The target is PqqD, a small protein of pyrroloquinoline quinone biosynthesis, here from Alphaproteobacteria. The site is a mostly helical face, bordered by short strands and loops, on which nonpolar patches lie among charged and polar side chains. The binder is a nanobody, whose three variable loops are called CDR1, CDR2 and CDR3.

Target sequence: MIGATSQPRLARGVRLQADRVRGGFNLLAPEHVLRVNASSVAILDLCDGQRSLDQIVDQLATNYAIDRDRIERDARALLDDLVARRMVEA

Starting nanobody: QVQLVESGGGVVQPGRSLRLSCAASGFPIGISAMGWYRQAPGKQRELVAYIAGRDGITRYADSVKGRFTISRDNSKNTMYLQMNSLKPEDTAVYYCARWDLWGDLDAYWGQGTQVTVSS

The predicted pose of the binder on its target:
């Protein structure tokens, strides 16, 4: 489970790539591909292994003037799922 | 009401440059996620570049890195795409888009501007 002090980053061999077919983004891993939406891209852009989840959420709230609680819930759900998929390390 | 109007497209020879503009209204681009997409005939629309949030984070498609630069002027509420060293494969209709982050839509789209790179 991702906590407020976790420092998430994309796992080794995982990268974000523009989806040539649908105009979104894909997370590419050695064994599978996962399509992600625009809000997920905004979150993953800040997952550099140095920012805590709390810092990521604060920065997103500031960058886009969006409710912090909404961002935190969505970021936790996304990152917990990607950790379970071994696409994110924290 | 969100509106996006692209301009600056045209016909140019390979190796030349163009600058596209996207005039936005109804929202402040300085706290938005904005992007340039392109669609060549018979192909799917693809992301070219985006610029996002107050701190202006940018990303580029691999095919345009080093040649294209996305930027914005928040005082004019306008986004730009500087396209240098143009190639025939850059020929497409270019669209600006505003992502509807944490909203009801995927994105708001402009009408597009044609860029043609040919001898």
């Amino acid at each position: 489970m991702i906590g407020a002090t976790s420092q998430p980053r994309l796992a080794r061999g995982v990268r974000l790539q523009a989806d040539r077919v649908r105009g979104g983004f894909n997370l590419l891993a050695p064994e599978h591909v996962l399509r992600v939406n625009a809000s997920s891209v905004a979150i993953l852009d800040l997952c550099d292994g140095q920012r805590s989840l709390d810092q990521i959420v604060d920065q997103l709230a500031t960058n886009y003037a969006i409710d912090r609680d909404r961002i935190e819930r969505d970021a936790r759900a996304l990152l917990d799922d990607l950790v379970a998929r071994r696409m994110v390390e924290a | 009401q969100v509106q996006l109007v692209e301009s600056g497209g045209g016909v140019v020879q390979p190796g030349r440059s163009l600058r596209l503009s996207c005039a936005a209204s109804g929202f402040p681009i300085g706290i938005s996620a904005m992007g340039w997409y392109r669609q060549a005939p018979g192909k799917q629309r693809e992301l070219v570049a985006y610029i996002a949030g107050r701190d202006g984070i940018t990303r580029y498609a691999d095919s345009v890195k080093g040649r294209f630069t996305i930027s914005r002027d928040n005082s004019k509420n306008t986004m730009y795409l500087q396209m240098n060293s143009l190639k025939p494969e850059d020929t497409a209709v270019y669209y600006c888009a505003r992502w509807d982050l944490w909203g009801d839509l995927d994105a708001y789209w402009g009408q597009g501007t044609q860029v043609t790179v040919s001898s």

Residues are numbered sequentially along each chain, not by an antibody scheme. At the start, CDR2 meets target Phe25, Asp45 and the helix carrying Asn63 and Tyr64. CDR3 stretches from target Phe25 past Ala38 and Ser39 to Asp74, while the framework touches the segment around target Arg20.

All structures and binding outcomes described here are computed predictions, and none has been measured. Each variant is compared with the parent sequence, meaning the best design up to that point.

## Variant 1: position 57

Changing isoleucine 57 to tyrosine lowers predicted affinity. In the parent sequence, this CDR2 residue only grazes target Asp45, Leu46 and Asn63. A large ring may be hard to accommodate there, but the variant yields no reliable model of the complex in which to check this. Isoleucine stays.

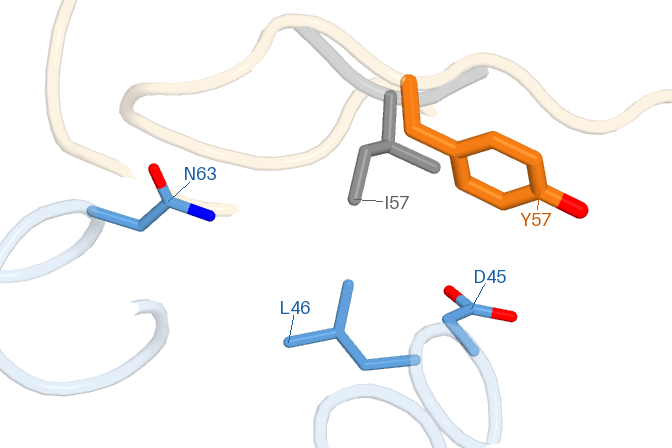
Isoleucine 57 to tyrosine, laid onto the parent's pose near target Asp45, Leu46 and Asn63, with the old side chain gray, the new one orange and target residues blue. In every panel, a dashed line is a polar contact in that particular model; some don't hold up in repeat predictions, and the text doesn't count them.

## Variant 2: positions 59 and 99

A variant combining arginine 59 to glycine with tryptophan 99 to serine is predicted to bind worse and is set aside. Binder Arg59 forms a salt bridge with target Asp45, and binder Trp99 covers target Phe25, Ala38 and Val41. Neither small replacement offers the same chemistry. The variant cannot be placed with confidence, and the cost of each change is unknown.

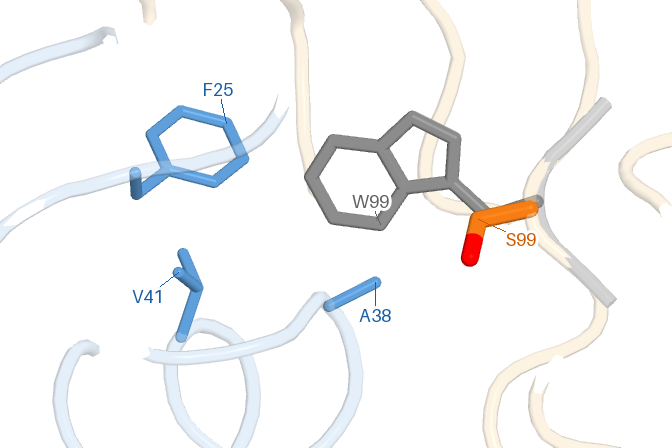
Tryptophan 99 to serine, beside target Phe25, Ala38 and Val41.

## Variant 3: position 33

Predicted affinity rises on changing alanine 33 to phenylalanine. In CDR1, the alanine just reaches target Tyr64, whereas the new ring rests against target Phe25 and Val41. Burying more of this nonpolar patch probably accounts for the gain. Nearby, binder Trp99 acquires a hydrogen bond to the backbone of target Gly23, although binder Trp102 gives up its backbone hydrogen bonds. This variant becomes the parent sequence.

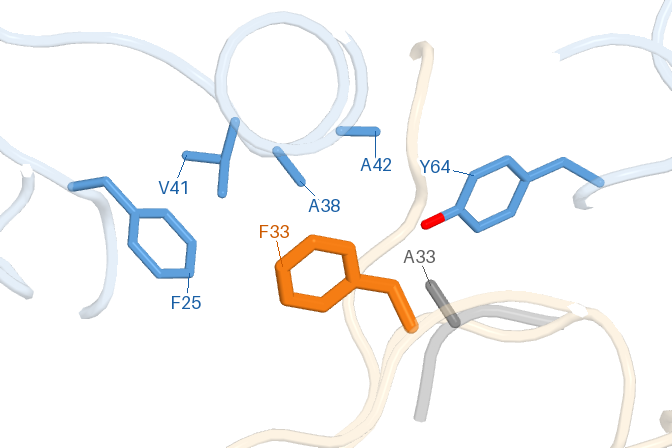
Alanine 33 to phenylalanine, among target Phe25, Ala38, Val41, Ala42 and Tyr64.

## Variant 4: position 101

With leucine 101 changed to tyrosine, the nanobody is predicted to bind far worse. This CDR3 leucine lies against target Ala38 and Tyr64, and its backbone hydrogen-bonds to that of target Ser39. A rigid ring with a polar tip may fit this space poorly, though no dependable pose emerges to show how. Leucine is kept.

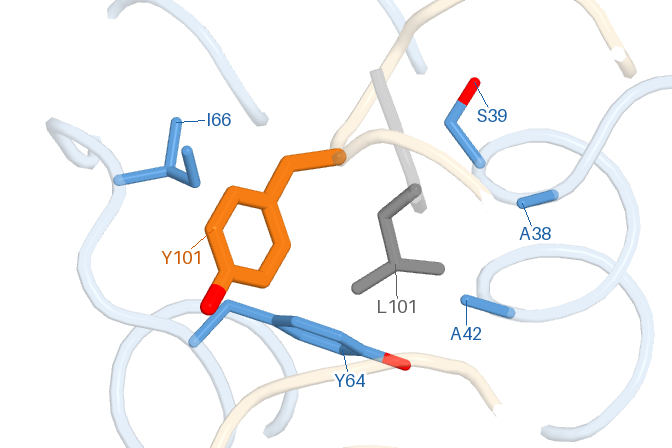
Leucine 101 to tyrosine, near target Ala38, Ser39 and Tyr64.

## Variant 5: positions 31 and 101

Isoleucine 31 to glutamine and leucine 101 to serine together reduce predicted affinity. Binder Ile31 leans on target Asn63 and Tyr64, which glutamine merely brushes. Serine keeps none of the leucine's steady contacts with target Ala38, Ser39 and Tyr64. Both changes withdraw nonpolar surface from around that tyrosine, so either could contribute, and neither is retained.

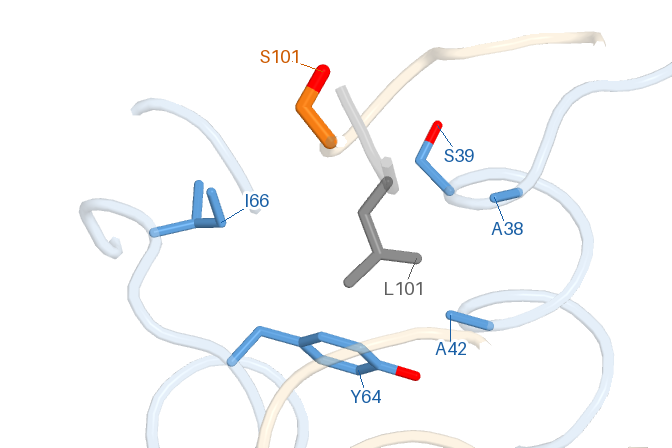
Leucine 101 to serine, near target Ala38, Ser39 and Tyr64.

## Variant 6: position 30

Changing glycine 30 to isoleucine gives a variant that is predicted to bind better. Glycine makes no lasting contact, and isoleucine only skims target Asn63, so direct contact explains little. The more constrained residue may instead influence the shape of CDR1: neighboring binder Ile31 shifts from target Asn63 to Ala65. Elsewhere, binder Ile57 gains contact with target Leu46, and binder Glu46 loses its salt bridge to target Arg20. Ile30 joins Phe33 in the parent sequence.

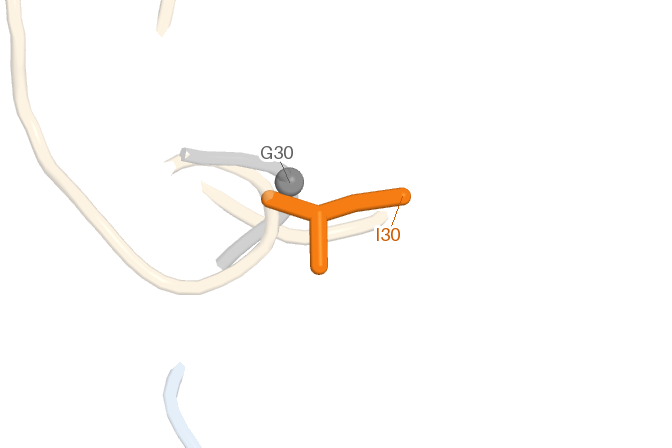
Glycine 30 to isoleucine, with no target residue close enough to be drawn.

## Variant 7: positions 53 and 102

When glycine 53 to glutamine is paired with tryptophan 102 to glutamine, predicted affinity falls sharply. Binder Gly53 lightly touches target Asn63 and Tyr64, while binder Trp102 spreads across target Ser39, Ile66, Arg70 and Ile71. Crowding at the first position and loss of a broad ring at the second are both plausible causes. No convincing complex is obtained, and both changes are dropped.

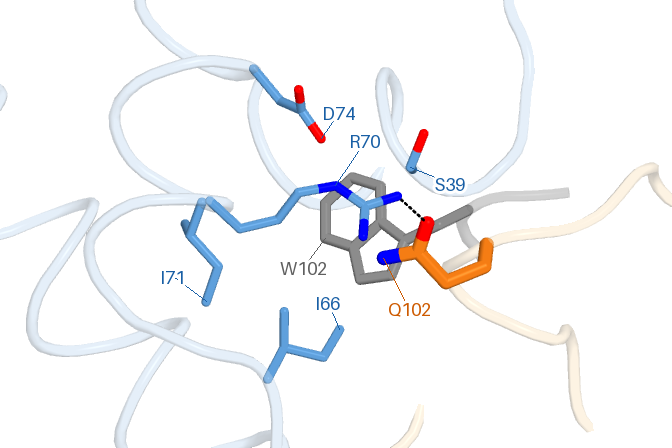
Tryptophan 102 to glutamine, with target Ser39, Ile66, Arg70, Ile71 and Asp74.

## Variant 8: position 59

Arginine 59 to tyrosine leaves predicted affinity about the same. The salt bridge to target Asp45 disappears, and tyrosine finds no steady partner. The bridge thus seems to contribute little, as is common for ion pairs exposed to water. This hints that losing binder Trp99 mattered more in variant 2, although glycine at position 59 could have its own cost. The parent sequence keeps arginine.

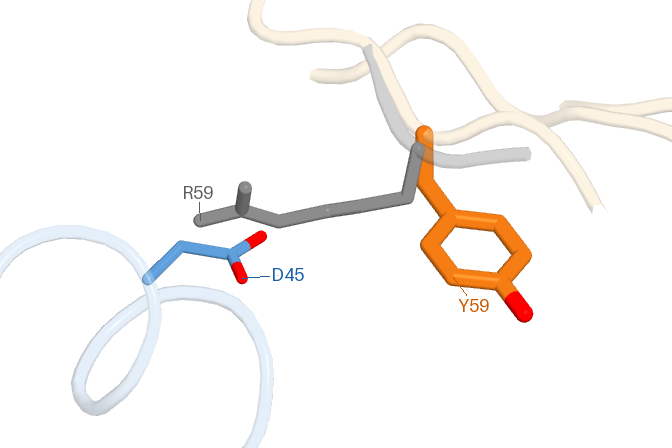
Arginine 59 to tyrosine, beside target Asp45.

## Variant 9: position 52

A large fall in predicted affinity follows the change of alanine 52 to valine. Both residues make only glancing contact with target Tyr64, and the one contact lost is between binder Ile31 and target Ala65. The contacts do not explain so large an effect; the branched side chain may strain CDR2 itself. Alanine remains.

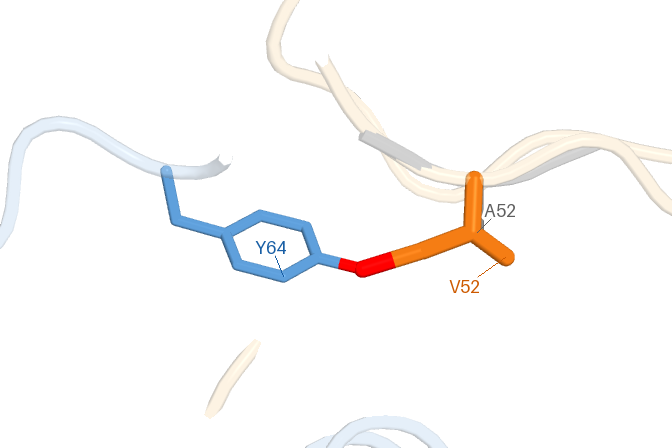
Alanine 52 to valine, beside target Tyr64.

## Variant 10: positions 33 and 50

The variant carrying phenylalanine 33 to proline and tyrosine 50 to leucine is predicted to bind much worse. In the parent sequence both rings cover target Phe25 and Val41, and binder Tyr50 also hydrogen-bonds to target Asp45. Removing both probably uncovers the patch, and proline may distort CDR1 as well. The variant has no trustworthy pose and is discarded.

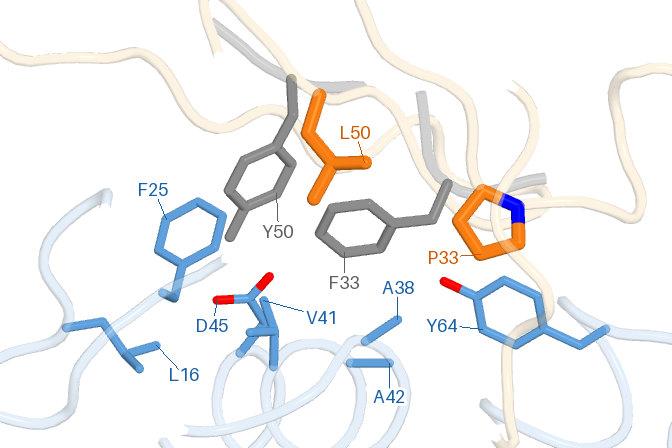
Phenylalanine 33 to proline and tyrosine 50 to leucine, near target Phe25, Ala38, Val41 and Asp45.

## Variant 11: position 53

Changing glycine 53 to threonine greatly lowers predicted affinity. Glycine has only faint contact with target Asn63 and Tyr64, yet without it the nanobody cannot be positioned reliably. The loop may need backbone angles that favor glycine, or may lack room for a side chain. Either reading also fits variant 7, whose loss therefore cannot be assigned to binder Trp102 alone. Glycine is retained.

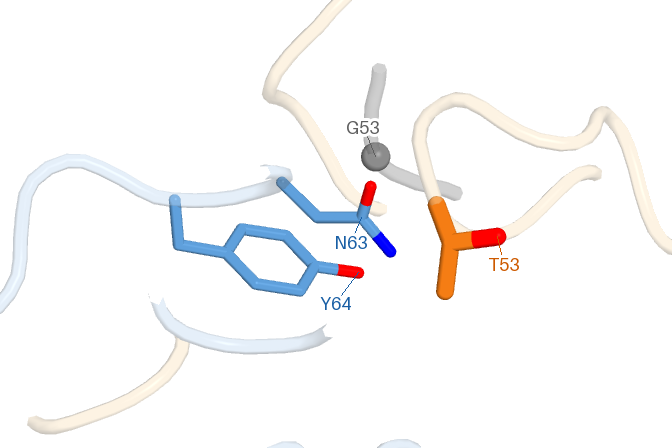
Glycine 53 to threonine, next to target Asn63 and Tyr64.

## Variant 12: position 50

Predicted affinity falls with the change of tyrosine 50 to methionine. Methionine still lies against target Phe25, but loses the contact with target Val41 and the hydrogen bond to target Asp45. A flexible nonpolar chain apparently does only part of the work of a ring bearing a hydroxyl group, and the change is not kept.

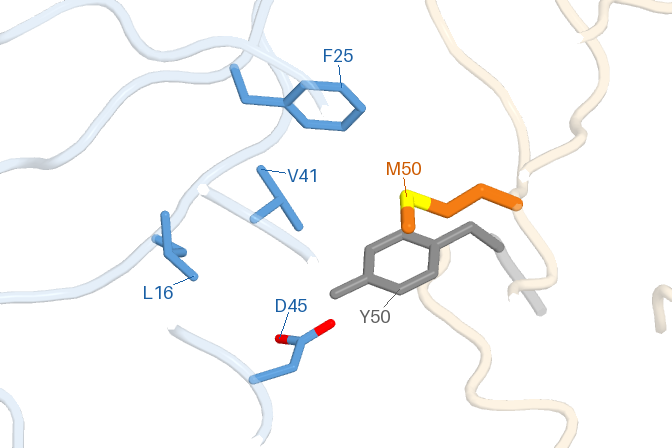
Tyrosine 50 to methionine, with target Leu16, Phe25, Val41 and Asp45.

## Variant 13: position 50

After changing tyrosine 50 to histidine, the nanobody is predicted to bind far worse. Histidine scarcely reaches target Phe25, Val41 and Asp45, all of which tyrosine engages. Since this shorter, more polar ring fares worse than methionine, reach and nonpolar surface seem to matter more here than aromatic character alone. Tyrosine stays.

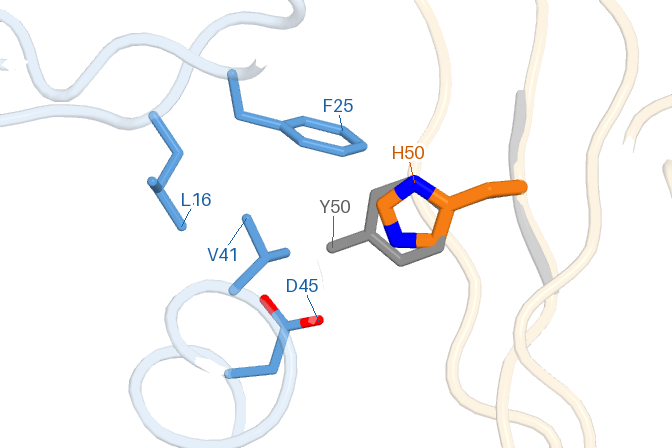
Tyrosine 50 to histidine, with target Leu16, Phe25, Val41 and Asp45.

## Variant 14: position 55

Aspartate 55 to serine lowers predicted affinity. The CDR2 aspartate hydrogen-bonds to target Gln59 and Asn63, whereas serine keeps only a light touch on the latter. A carboxylate is a good acceptor for amide donors, and serine is probably too short to take its place. The parent sequence is unchanged.

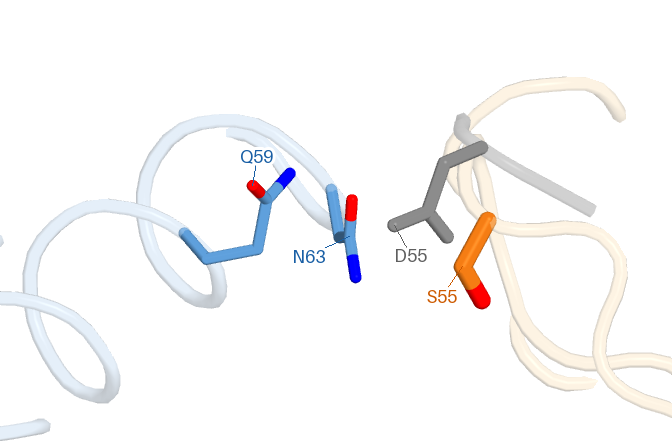
Aspartate 55 to serine, near target Gln59 and Asn63.

## Variant 15: positions 104 and 105

With aspartate 104 changed to glutamate and leucine 105 to glutamate, predicted affinity rises. Neither residue at position 104 has a steady contact. At position 105, leucine lies against target Val36 and Asn37; glutamate keeps the Asn37 contact and hydrogen-bonds to both the backbone and side chain of target Ser39. An acidic group suits the start of a helix, where backbone amides lack partners. This makes position 105 the likelier source of the gain, though neither change is tested alone. Both enter the parent sequence.

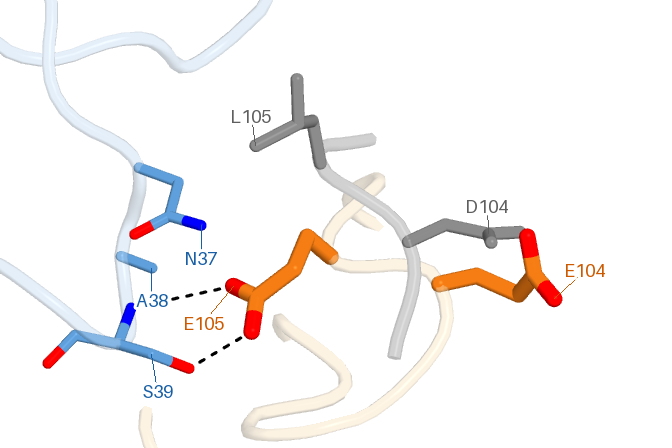
Aspartate 104 and leucine 105 to glutamate, with the old binder laid onto the new pose near target Asn37, Ala38 and Ser39.

## Variant 16: position 101

Changing leucine 101 to tryptophan yields a variant predicted to bind worse. Leucine touches target Ala38, Ser39 and Tyr64. Tryptophan reaches further, to target Ile43, Leu60, Ile66 and Ile71, and hydrogen-bonds to target Asp74. However, binder Trp102 already serves that surface in the parent sequence, and binder Leu47, Ala52 and Trp102 all lose contacts. The added bulk may unsettle the surrounding fit, so leucine is kept.

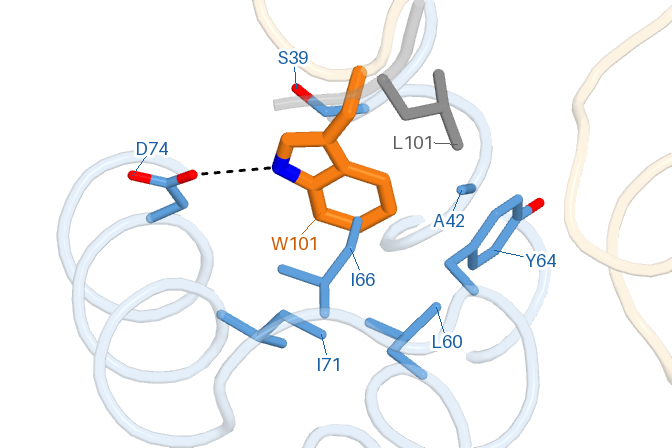
Leucine 101 to tryptophan, among target Ser39, Leu60, Tyr64, Ile66, Ile71 and Asp74.

## Variant 17: position 99

Predicted affinity is essentially unchanged by tryptophan 99 to tyrosine. Both residues rest on target Gly23, Phe25 and Ala38 and hydrogen-bond to the backbone of that glycine. Each offers an aromatic face and a hydrogen bond donor, which appears to be enough. The parent sequence retains tryptophan.

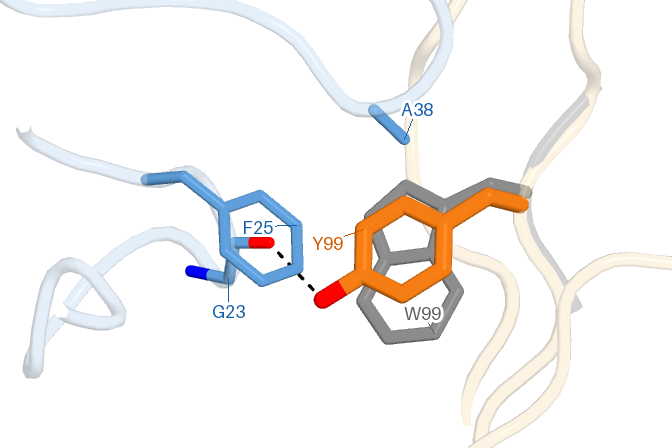
Tryptophan 99 to tyrosine, beside target Gly23, Phe25 and Ala38.

## Variant 18: positions 33 and 55

Combining phenylalanine 33 to tyrosine with aspartate 55 to serine makes predicted affinity fall steeply. Binder Phe33 sits among target Phe25, Ala38, Val41 and Ala42, and binder Asp55 hydrogen-bonds to target Asn63. The serine alone costs less in variant 14, suggesting an extra penalty for a hydroxyl group in nonpolar surroundings. That inference is tentative, because the parent sequences differ and this variant has no reliable pose. Neither change is kept.

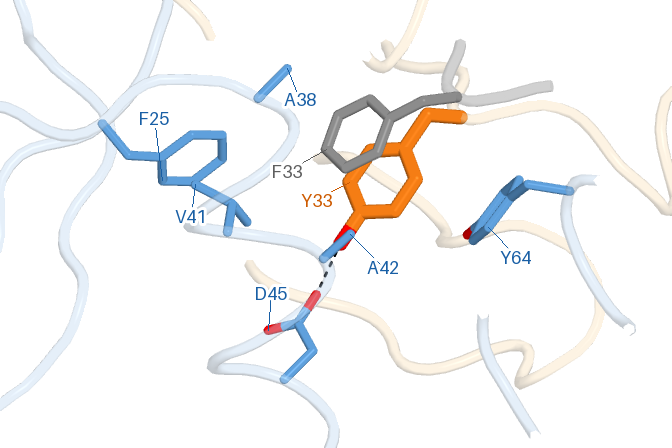
Phenylalanine 33 to tyrosine, among target Phe25, Ala38, Val41 and Ala42.

## The final design and what the target favors

The best design overall is variant 15, which carries glycine 30 to isoleucine, alanine 33 to phenylalanine, aspartate 104 to glutamate and leucine 105 to glutamate. It is predicted to bind far better than the starting nanobody, and its interface is modelled with moderate confidence.

Final nanobody: QVQLVESGGGVVQPGRSLRLSCAASGFPIIISFMGWYRQAPGKQRELVAYIAGRDGITRYADSVKGRFTISRDNSKNTMYLQMNSLKPEDTAVYYCARWDLWGEEDAYWGQGTQVTVSS

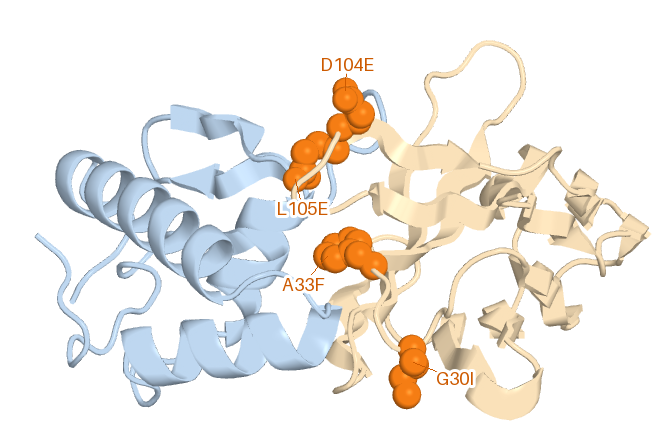
The whole final complex, with the target pale blue, the binder pale orange and the side chains that differ from the start as orange spheres.

The predictions favor aromatic cover for the target's nonpolar patch around Phe25, Ala38 and Val41. The binder supplies it with phenylalanine at 33, tryptophan or tyrosine at 99, and tyrosine at 50, which also hydrogen-bonds to target Asp45. Alongside, leucine is preferred at 101, and binder Trp102 spans the helices, although its contribution is never isolated.

Around this core, the predictions favor hydrogen bond acceptors: aspartate at 55 for target Asn63, and glutamate at 105, tested only with glutamate at 104, for target Ser39. Isoleucine at 30 helps despite little direct contact, while the salt bridge from position 59 appears dispensable. The changes to avoid, on these predictions, are added bulk at binder Ala52 and Gly53, tyrosine at 57, large rings at 101, and replacements that shorten the reach of Tyr50 or Asp55.